# An antibody Fv against enhancing lycopene biosynthesis protein 1

The target was enhancing lycopene biosynthesis protein 1 from Enterobacteriaceae, or possibly one domain of it. All structures and binding outcomes here came from computation, not experiment.

Target: MNWEIKNMLVCPDSGTAYAVAASPGDLDIIVWYKGSYFLRPGNMLTTSDLGLFVNGRQRDIELISCFPYTNSLWLYFQVRTECPGNNNQLLTNCPCEARCLFPYCPYGVPHNTPCLVT

Starting Fv: VH: QVQLKESGPGLVAPSQSLSITCTVSGFSLAYRSVSWIRQPPGKGLEWLGVIYMNGYKEYNSAFLSRLSISKDNSKSQVFLKMNSLQTDDTAIYYCVRTFGNALDVWGAGTTVTVSS VL: DVLMTQTPLSLPVSLGDQASISCRSSQSLDIFEEFTLLEWYLQKPGQSPQLLIYKVSNRFSGVPDRFSGSGSGTDFTLKINRVEAEDLGLYYCFQSTLSPFTFGGGTKLEIK

Backbone model:
Amino acid sequence: MNWEIKNMLVCPDSGTAYAVAASPGDLDIIVWYKGSYFLRPGNMLTTSDLGLFVNGRQRDIELISCFPYTNSLWLYFQVRTECPGNNNQLLTNCPCEARCLFPYCPYGVPHNTPCLVT
Amino acid sequence: QVQLKESGPGLVAPSQSLSITCTVSGFSLAYRSVSWIRQPPGKGLEWLGVIYMNGYKEYNSAFLSRLSISKDNSKSQVFLKMNSLQTDDTAIYYCVRTFGNALDVWGAGTTVTVSS
Amino acid sequence: DVLMTQTPLSLPVSLGDQASISCRSSQSLDIFEEFTLLEWYLQKPGQSPQLLIYKVSNRFSGVPDRFSGSGSGTDFTLKINRVEAEDLGLYYCFQSTLSPFTFGGGTKLEIK
Repeated sequence: MNWEIKNMLVCPDSGTAYAVAASPGDLDIIVWYKGSYFLRPGNMLTTSDLGLFVNGRQRDIELISCFPYTNSLWLYFQVRTECPGNNNQLLTNCPCEARCLFPYCPYGVPHNTPCLVT
Repeated sequence: QVQLKESGPGLVAPSQSLSITCTVSGFSLAYRSVSWIRQPPGKGLEWLGVIYMNGYKEYNSAFLSRLSISKDNSKSQVFLKMNSLQTDDTAIYYCVRTFGNALDVWGAGTTVTVSS
Repeated sequence: DVLMTQTPLSLPVSLGDQASISCRSSQSLDIFEEFTLLEWYLQKPGQSPQLLIYKVSNRFSGVPDRFSGSGSGTDFTLKINRVEAEDLGLYYCFQSTLSPFTFGGGTKLEIK
């Protein structure tokens, strides 16, 4: 099953992420997941018996749940995930306000001083 | 240090409009949302609305027709406008920074009295 | 709109007592596990409210461990183990799970 990733969000206070995945036949889903790899717009996600593949490479992604896509559900997650990278902002550093559980920023910017759990 | 300061008119006549400015310091409005809360004298807290980092807004349904929230990130200011004031709109008005939608840093509040 | 009902309205205690405050929502707040956004606030006399508990059970920074939150669905509880004089005031629950966000009516914790 092949899915094109259309959008992404990260949730810093839980260390989980969301993506919009599109399939042939116009059925979009929201994927809620965790792991060390973050799905990005333009990625091709393939499901198989051997695991999850992104652009032909197996990646550490654990699916938590999936939801039917609606604009209102995506907006619900968007406004409740407090990361500036989710708003397409240019980041030179992460403004880290005490609740980012990602050891390395999913958007690839340096953390200001440790903003990991304690 | 994080601070929020409300500046409002104090006394307003009925049927007029209320404008309150919240000036923030110690954080950026690009990275945190701000809610407006009010407390009528001797009564409980009432959530009025929120403006999110990305500029999206949500309002208390009871105020939707007469309440407007806006911000100017470059000035570190959030604005509350409420039309058609009545005497029961007399309250202390707070602007409050969010923390995962929780209300972590409160302004001292500004008292608005609606009286003829 | 989600109605938040707090009980009791007034809770007289002696210092050192255990106190328990209930908050009930008119709808389940467990829509998405990650976003069960139920908070507790204390308003001391003459002060702005202060955050005590967020996401049902997490103590905010600087809040003593005698405060604990619990609950799920529609029923939520704040407990204070061994009430101190500085704990007296008005307690509010608040849900920010479903817009419009709503406060409970408040509980006054006061000396017997």

The site centred on a helical stretch bearing L75, Y76, F77, V79 and R80, with W32 and F67 on nearby strands and charged D13, E82, E97 and R99 in loops. Antibody residues are always marked heavy or light, and all others are the target's. Numbering is sequential along each chain.

## The charged loops and their surroundings

Heavy R32->Y, heavy G100->S, heavy N101->D and light K55->Y together were predicted to reduce affinity sharply from that of the starting Fv, the initial working design. Heavy R32 and the heavy G100 backbone had hydrogen-bonded to E97 and E82, and light K55 had paired with D13. The mutant had no reliable pose. Removing two positive charges and adding a negative one may have suited these acidic partners poorly.

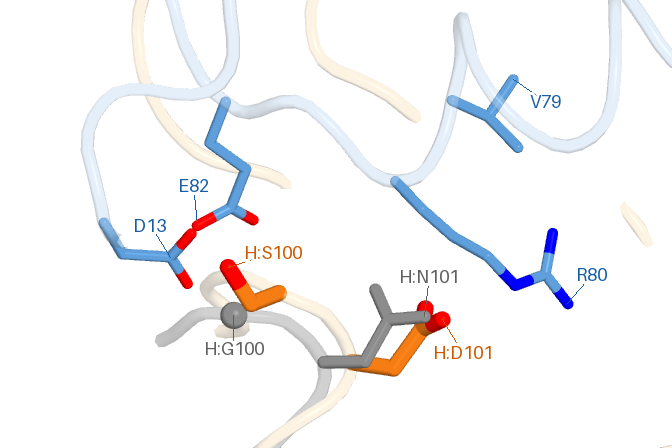
Heavy G100->S and N101->D, overlaid on the earlier pose near D13, V79, R80 and E82, with old side chains gray, new ones orange and target residues blue. In every panel, a dashed line is a polar contact in that particular model; the text counts only contacts that most of the models share.

The heavy R32->Y mutant was expected to bind far less avidly than the working design. The arginine had lain against E97 and hydrogen-bonded to its backbone. With no dependable model of the tyrosine complex, the cause remained unclear.

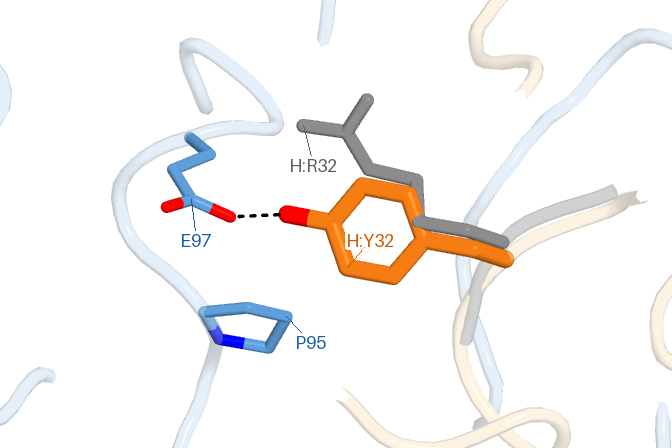
Heavy R32->Y beside P95 and E97.

The takeaway for light Y54->V was that predicted binding deteriorated greatly. This framework tyrosine had hydrogen-bonded to R99, which the shorter, nonpolar valine could not do. That loss may have mattered, but no trustworthy pose emerged to confirm it.

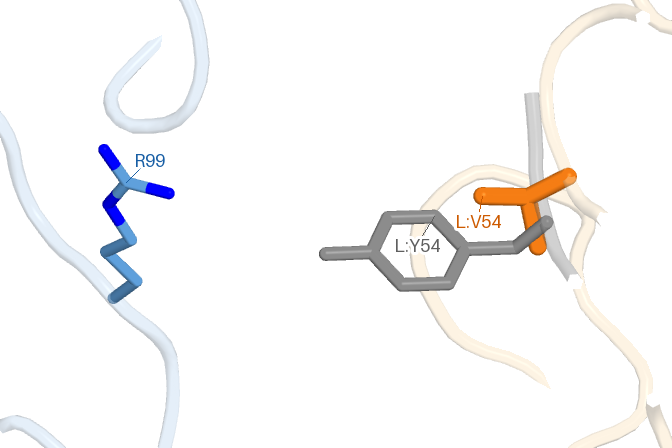
Light Y54->V beside R99.

Heavy R32->N with light F35->M, K55->Y and T97->W was predicted to lower affinity steeply. The original residues had supplied the E97 contact, aromatic packing on Y76, F77 and R80, the D13 salt bridge, and backbone bonds to Y76 and R80, respectively. The mutant could not be placed with confidence, and no single change could be blamed.

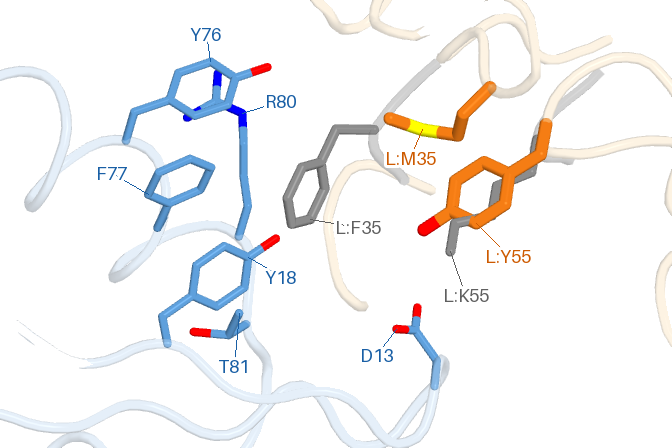
Light F35->M and K55->Y, overlaid on the earlier pose near D13, Y18, Y76, F77, R80 and T81.

## The base of CDR-H3 and the helical face

The heavy R97->K mutant was expected to bind more avidly, and became the working design. Neither residue touched the target steadily, so the effect was probably indirect, perhaps through the seating of CDR-H3. Heavy N101 and light S96 gained contacts with R80, and light E33 with W32. Meanwhile, heavy R32 lost its bond to E97 and light K55 its salt bridge to D13.

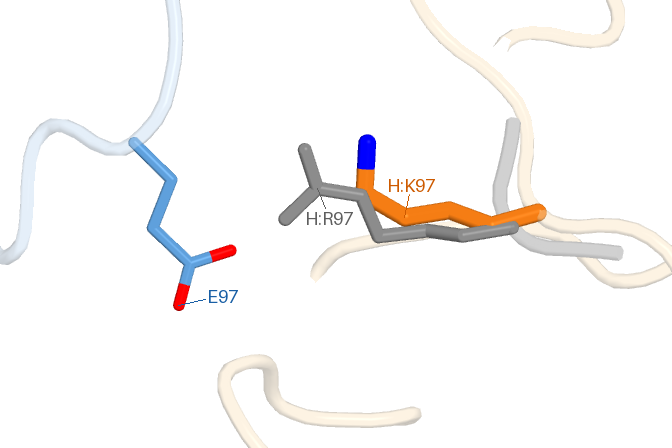
Heavy R97->K, shown with the target's E97.

For heavy Y56->S with light F32->M, F35->W and T97->Y, predicted binding deteriorated severely. Heavy Y56 had covered L75 and V79, whereas serine only grazed V79. Light M32 gave up L73 and Y76 while reaching W32. Light W35 left Y76 but added a hydrogen bond to Y18, and light Y97 kept the backbone bond to Y76. Poorer cover of the hydrophobic helix was a plausible cause, though the changes were not separated.

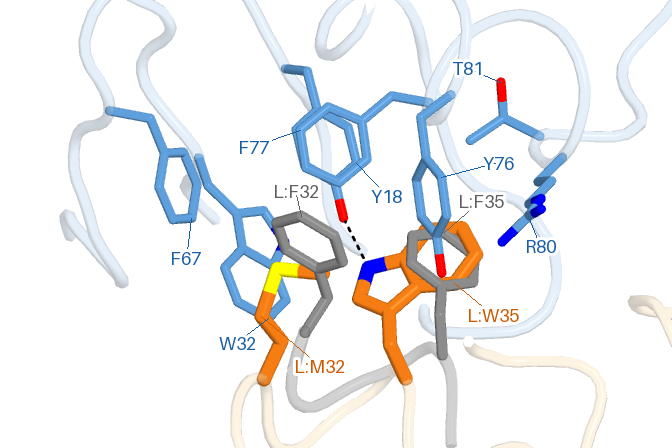
Light F35->W and F32->M among Y18, W32, F67, Y76, F77, R80 and T81.

Heavy N54->E, compared with the working design, was predicted to reduce affinity greatly. The asparagine had only brushed L75, Q78, V79 and N87, and the mutant had no reliable pose. A longer, charged side chain may have been hard to accommodate beside this partly nonpolar surface.

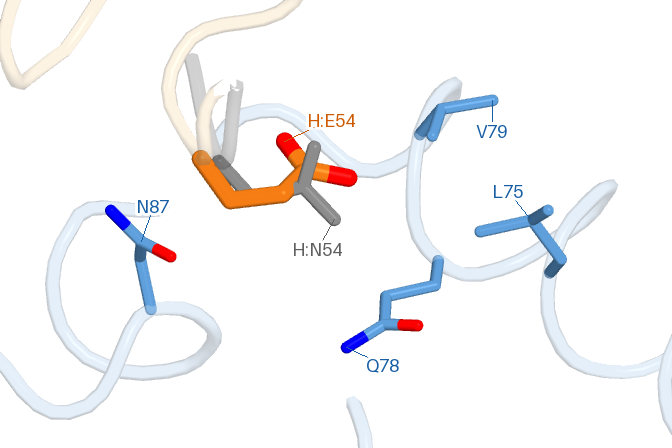
Heavy N54->E, overlaid on the earlier pose near L75, Q78, V79 and N87.

## Around E82 and E97

The heavy T98->G mutant was expected to bind much less avidly than the working design. Threonine had hydrogen-bonded to E82, and the glycine version could not be positioned convincingly. Besides removing the hydroxyl, glycine may have loosened CDR-H3.

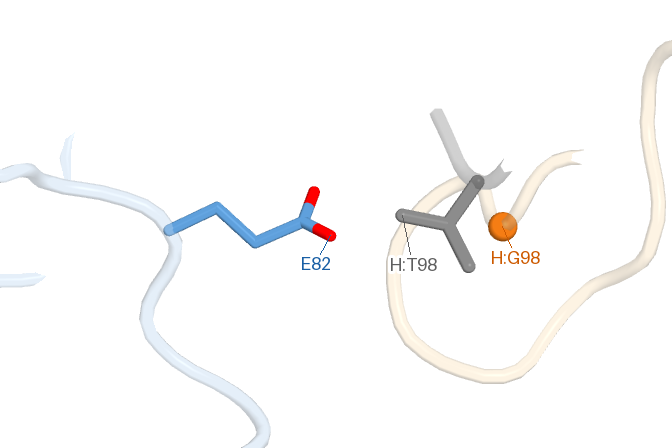
Heavy T98->G beside E82.

When heavy R32->Y was tried again, now alongside heavy K97, predicted binding held steady. The arginine was by then barely in contact. Tyrosine lay against E97 and hydrogen-bonded to its backbone and side chain, and the light K55 bridge to D13 returned. The change was not kept, but it showed that the cost of a substitution could depend on its background.

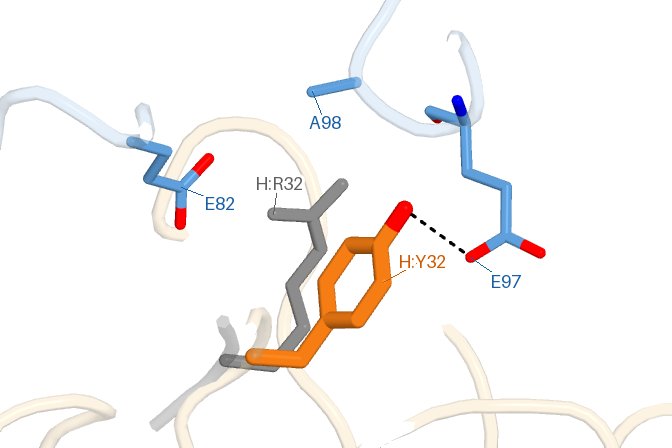
Heavy R32->Y near E82, E97 and A98.

Heavy G100->H was predicted to enhance affinity and was carried forward. Histidine retained glycine's backbone bond to E82, and its ring reached D13 to pack and hydrogen-bond there. Placing a polar side chain beside this carboxylate, where there had been none, may have helped.

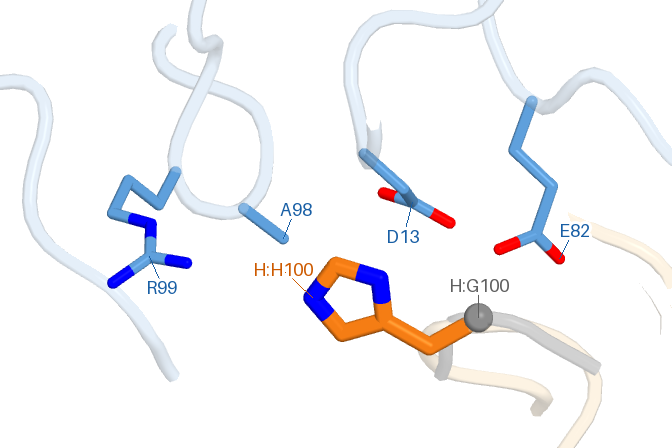
Heavy G100->H among D13, E82, A98 and R99.

## CDR-H3 and CDR-L1 across the site

The mutant combining heavy R32->Y, F99->E and D104->A with light E33->S was expected to bind more avidly, and became the working design. Light E33 had touched W32, whereas serine nestled among Y18, W32, F67 and F77 and hydrogen-bonded to Y18. A small neutral residue plausibly suited that aromatic cluster better.

The heavy changes all shed contacts: R32's newly formed salt bridge to E97, F99's packing on A98 and T118, and D104's faint touch on T118. Elsewhere, heavy E58 paired with R80, and heavy N101 gained a hydrogen bond to E82 as heavy T98 lost its own. No single change could be credited.

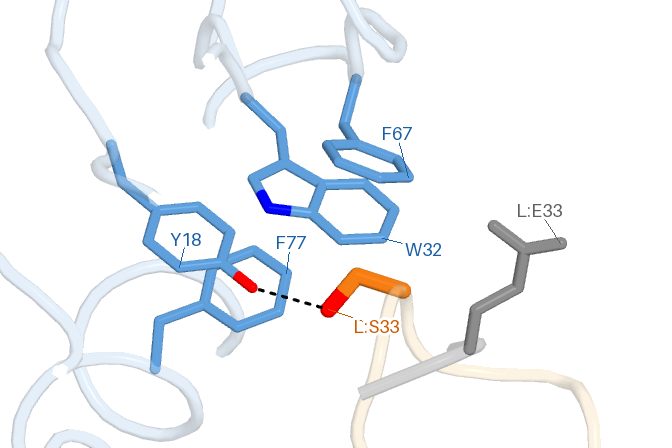
Light E33->S among Y18, W32, F67 and F77.

The takeaway for heavy H100->S was that predicted binding stayed about level, and histidine was retained. Serine kept the backbone bond to E82 but dropped the contacts with D13 and R99. The light K55 salt bridge and one heavy N101 bond to E82 also disappeared. In this background, the ring therefore seemed dispensable.

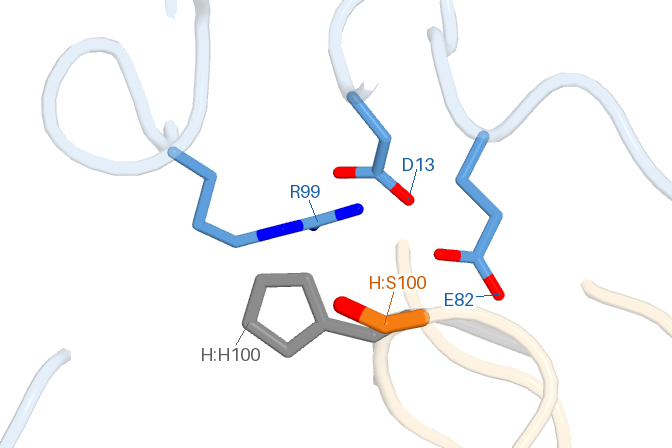
Heavy H100->S near D13, E82 and R99.

Light L37->H, compared with the working design, was predicted to reduce affinity. Both residues merely skimmed R80. Elsewhere, light S33 left Y18 and heavy N101 lost a bond to E82, while other contacts formed. These shifts did not clearly explain the decline.

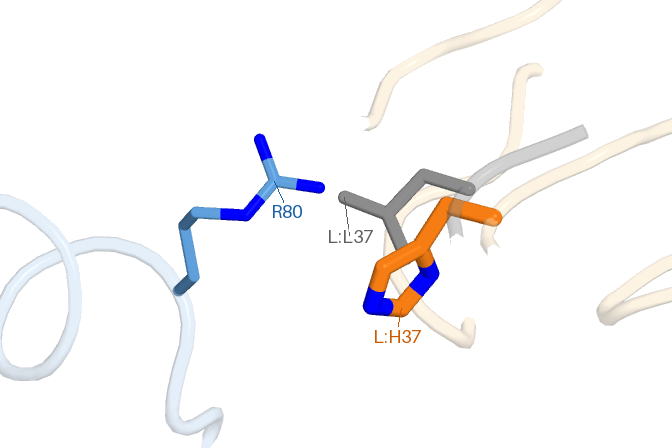
Light L37->H beside R80.

The light S33->P mutant was expected to bind about as well as the working design, and was not adopted. Proline kept only the packing on W32, giving up Y18, F67 and F77. Serine's hydrogen bond was apparently not essential, and being compact and uncharged may have been enough.

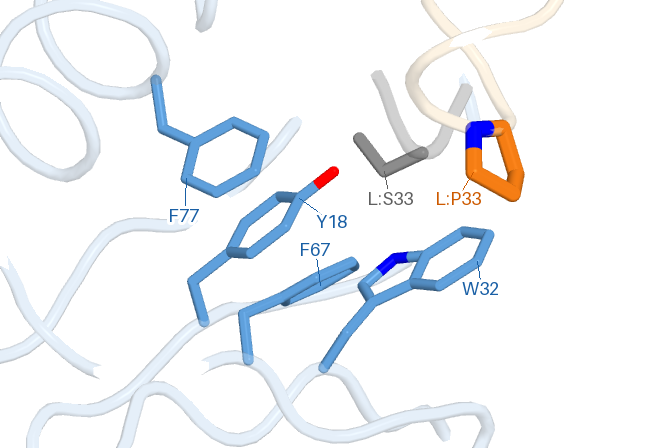
Light S33->P among Y18, W32, F67 and F77.

For heavy N101->H, predicted binding deteriorated. Histidine kept the bond to the R80 backbone and its own backbone bond to E82, but replaced the side-chain bond to E82 with packing on both residues. Since that bond had vanished harmlessly with heavy H100->S, the ring's bulk may have been the greater problem.

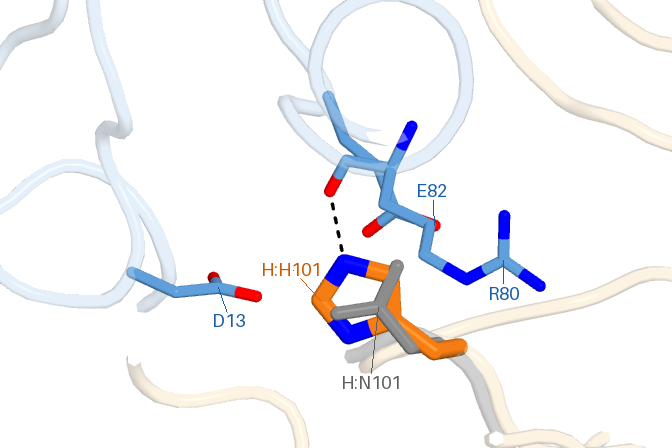
Heavy N101->H near D13, R80 and E82.

## The whole interface

The best design carried heavy R32->Y, R97->K, F99->E, G100->H and D104->A with light E33->S. It had a confidently modelled interface and was predicted to bind far better than the starting Fv.

Final Fv: VH: QVQLKESGPGLVAPSQSLSITCTVSGFSLAYYSVSWIRQPPGKGLEWLGVIYMNGYKEYNSAFLSRLSISKDNSKSQVFLKMNSLQTDDTAIYYCVKTEHNALAVWGAGTTVTVSS VL: DVLMTQTPLSLPVSLGDQASISCRSSQSLDIFSEFTLLEWYLQKPGQSPQLLIYKVSNRFSGVPDRFSGSGSGTDFTLKINRVEAEDLGLYYCFQSTLSPFTFGGGTKLEIK

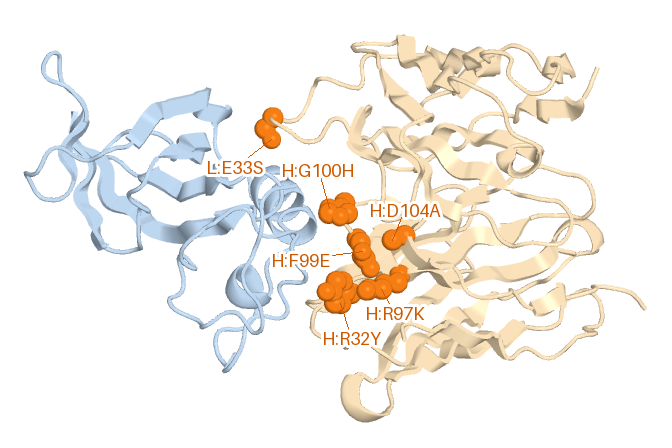
The final complex, with the target pale blue, the binder pale orange and side chains that differ from the start as orange spheres.

The predictions favored aromatic cover for the hydrophobic helix, with heavy Y52 and Y56 on V79 and light F32 and F35 on Y76 and their neighbours. Polar partners surrounded it: heavy E58 for R80, light K55 for D13, light E34 for S14, T16, Y18 and W32, and the backbone of heavy 100 and 101 for E82. The models preferred lysine at heavy 97 and asparagine at heavy 101, and accepted histidine or serine at heavy 100 and serine or proline at light 33. They argued against valine at light 54, glycine at heavy 98, glutamate at heavy 54, histidine at light 37 or heavy 101, and replacing several helix-facing aromatics at once.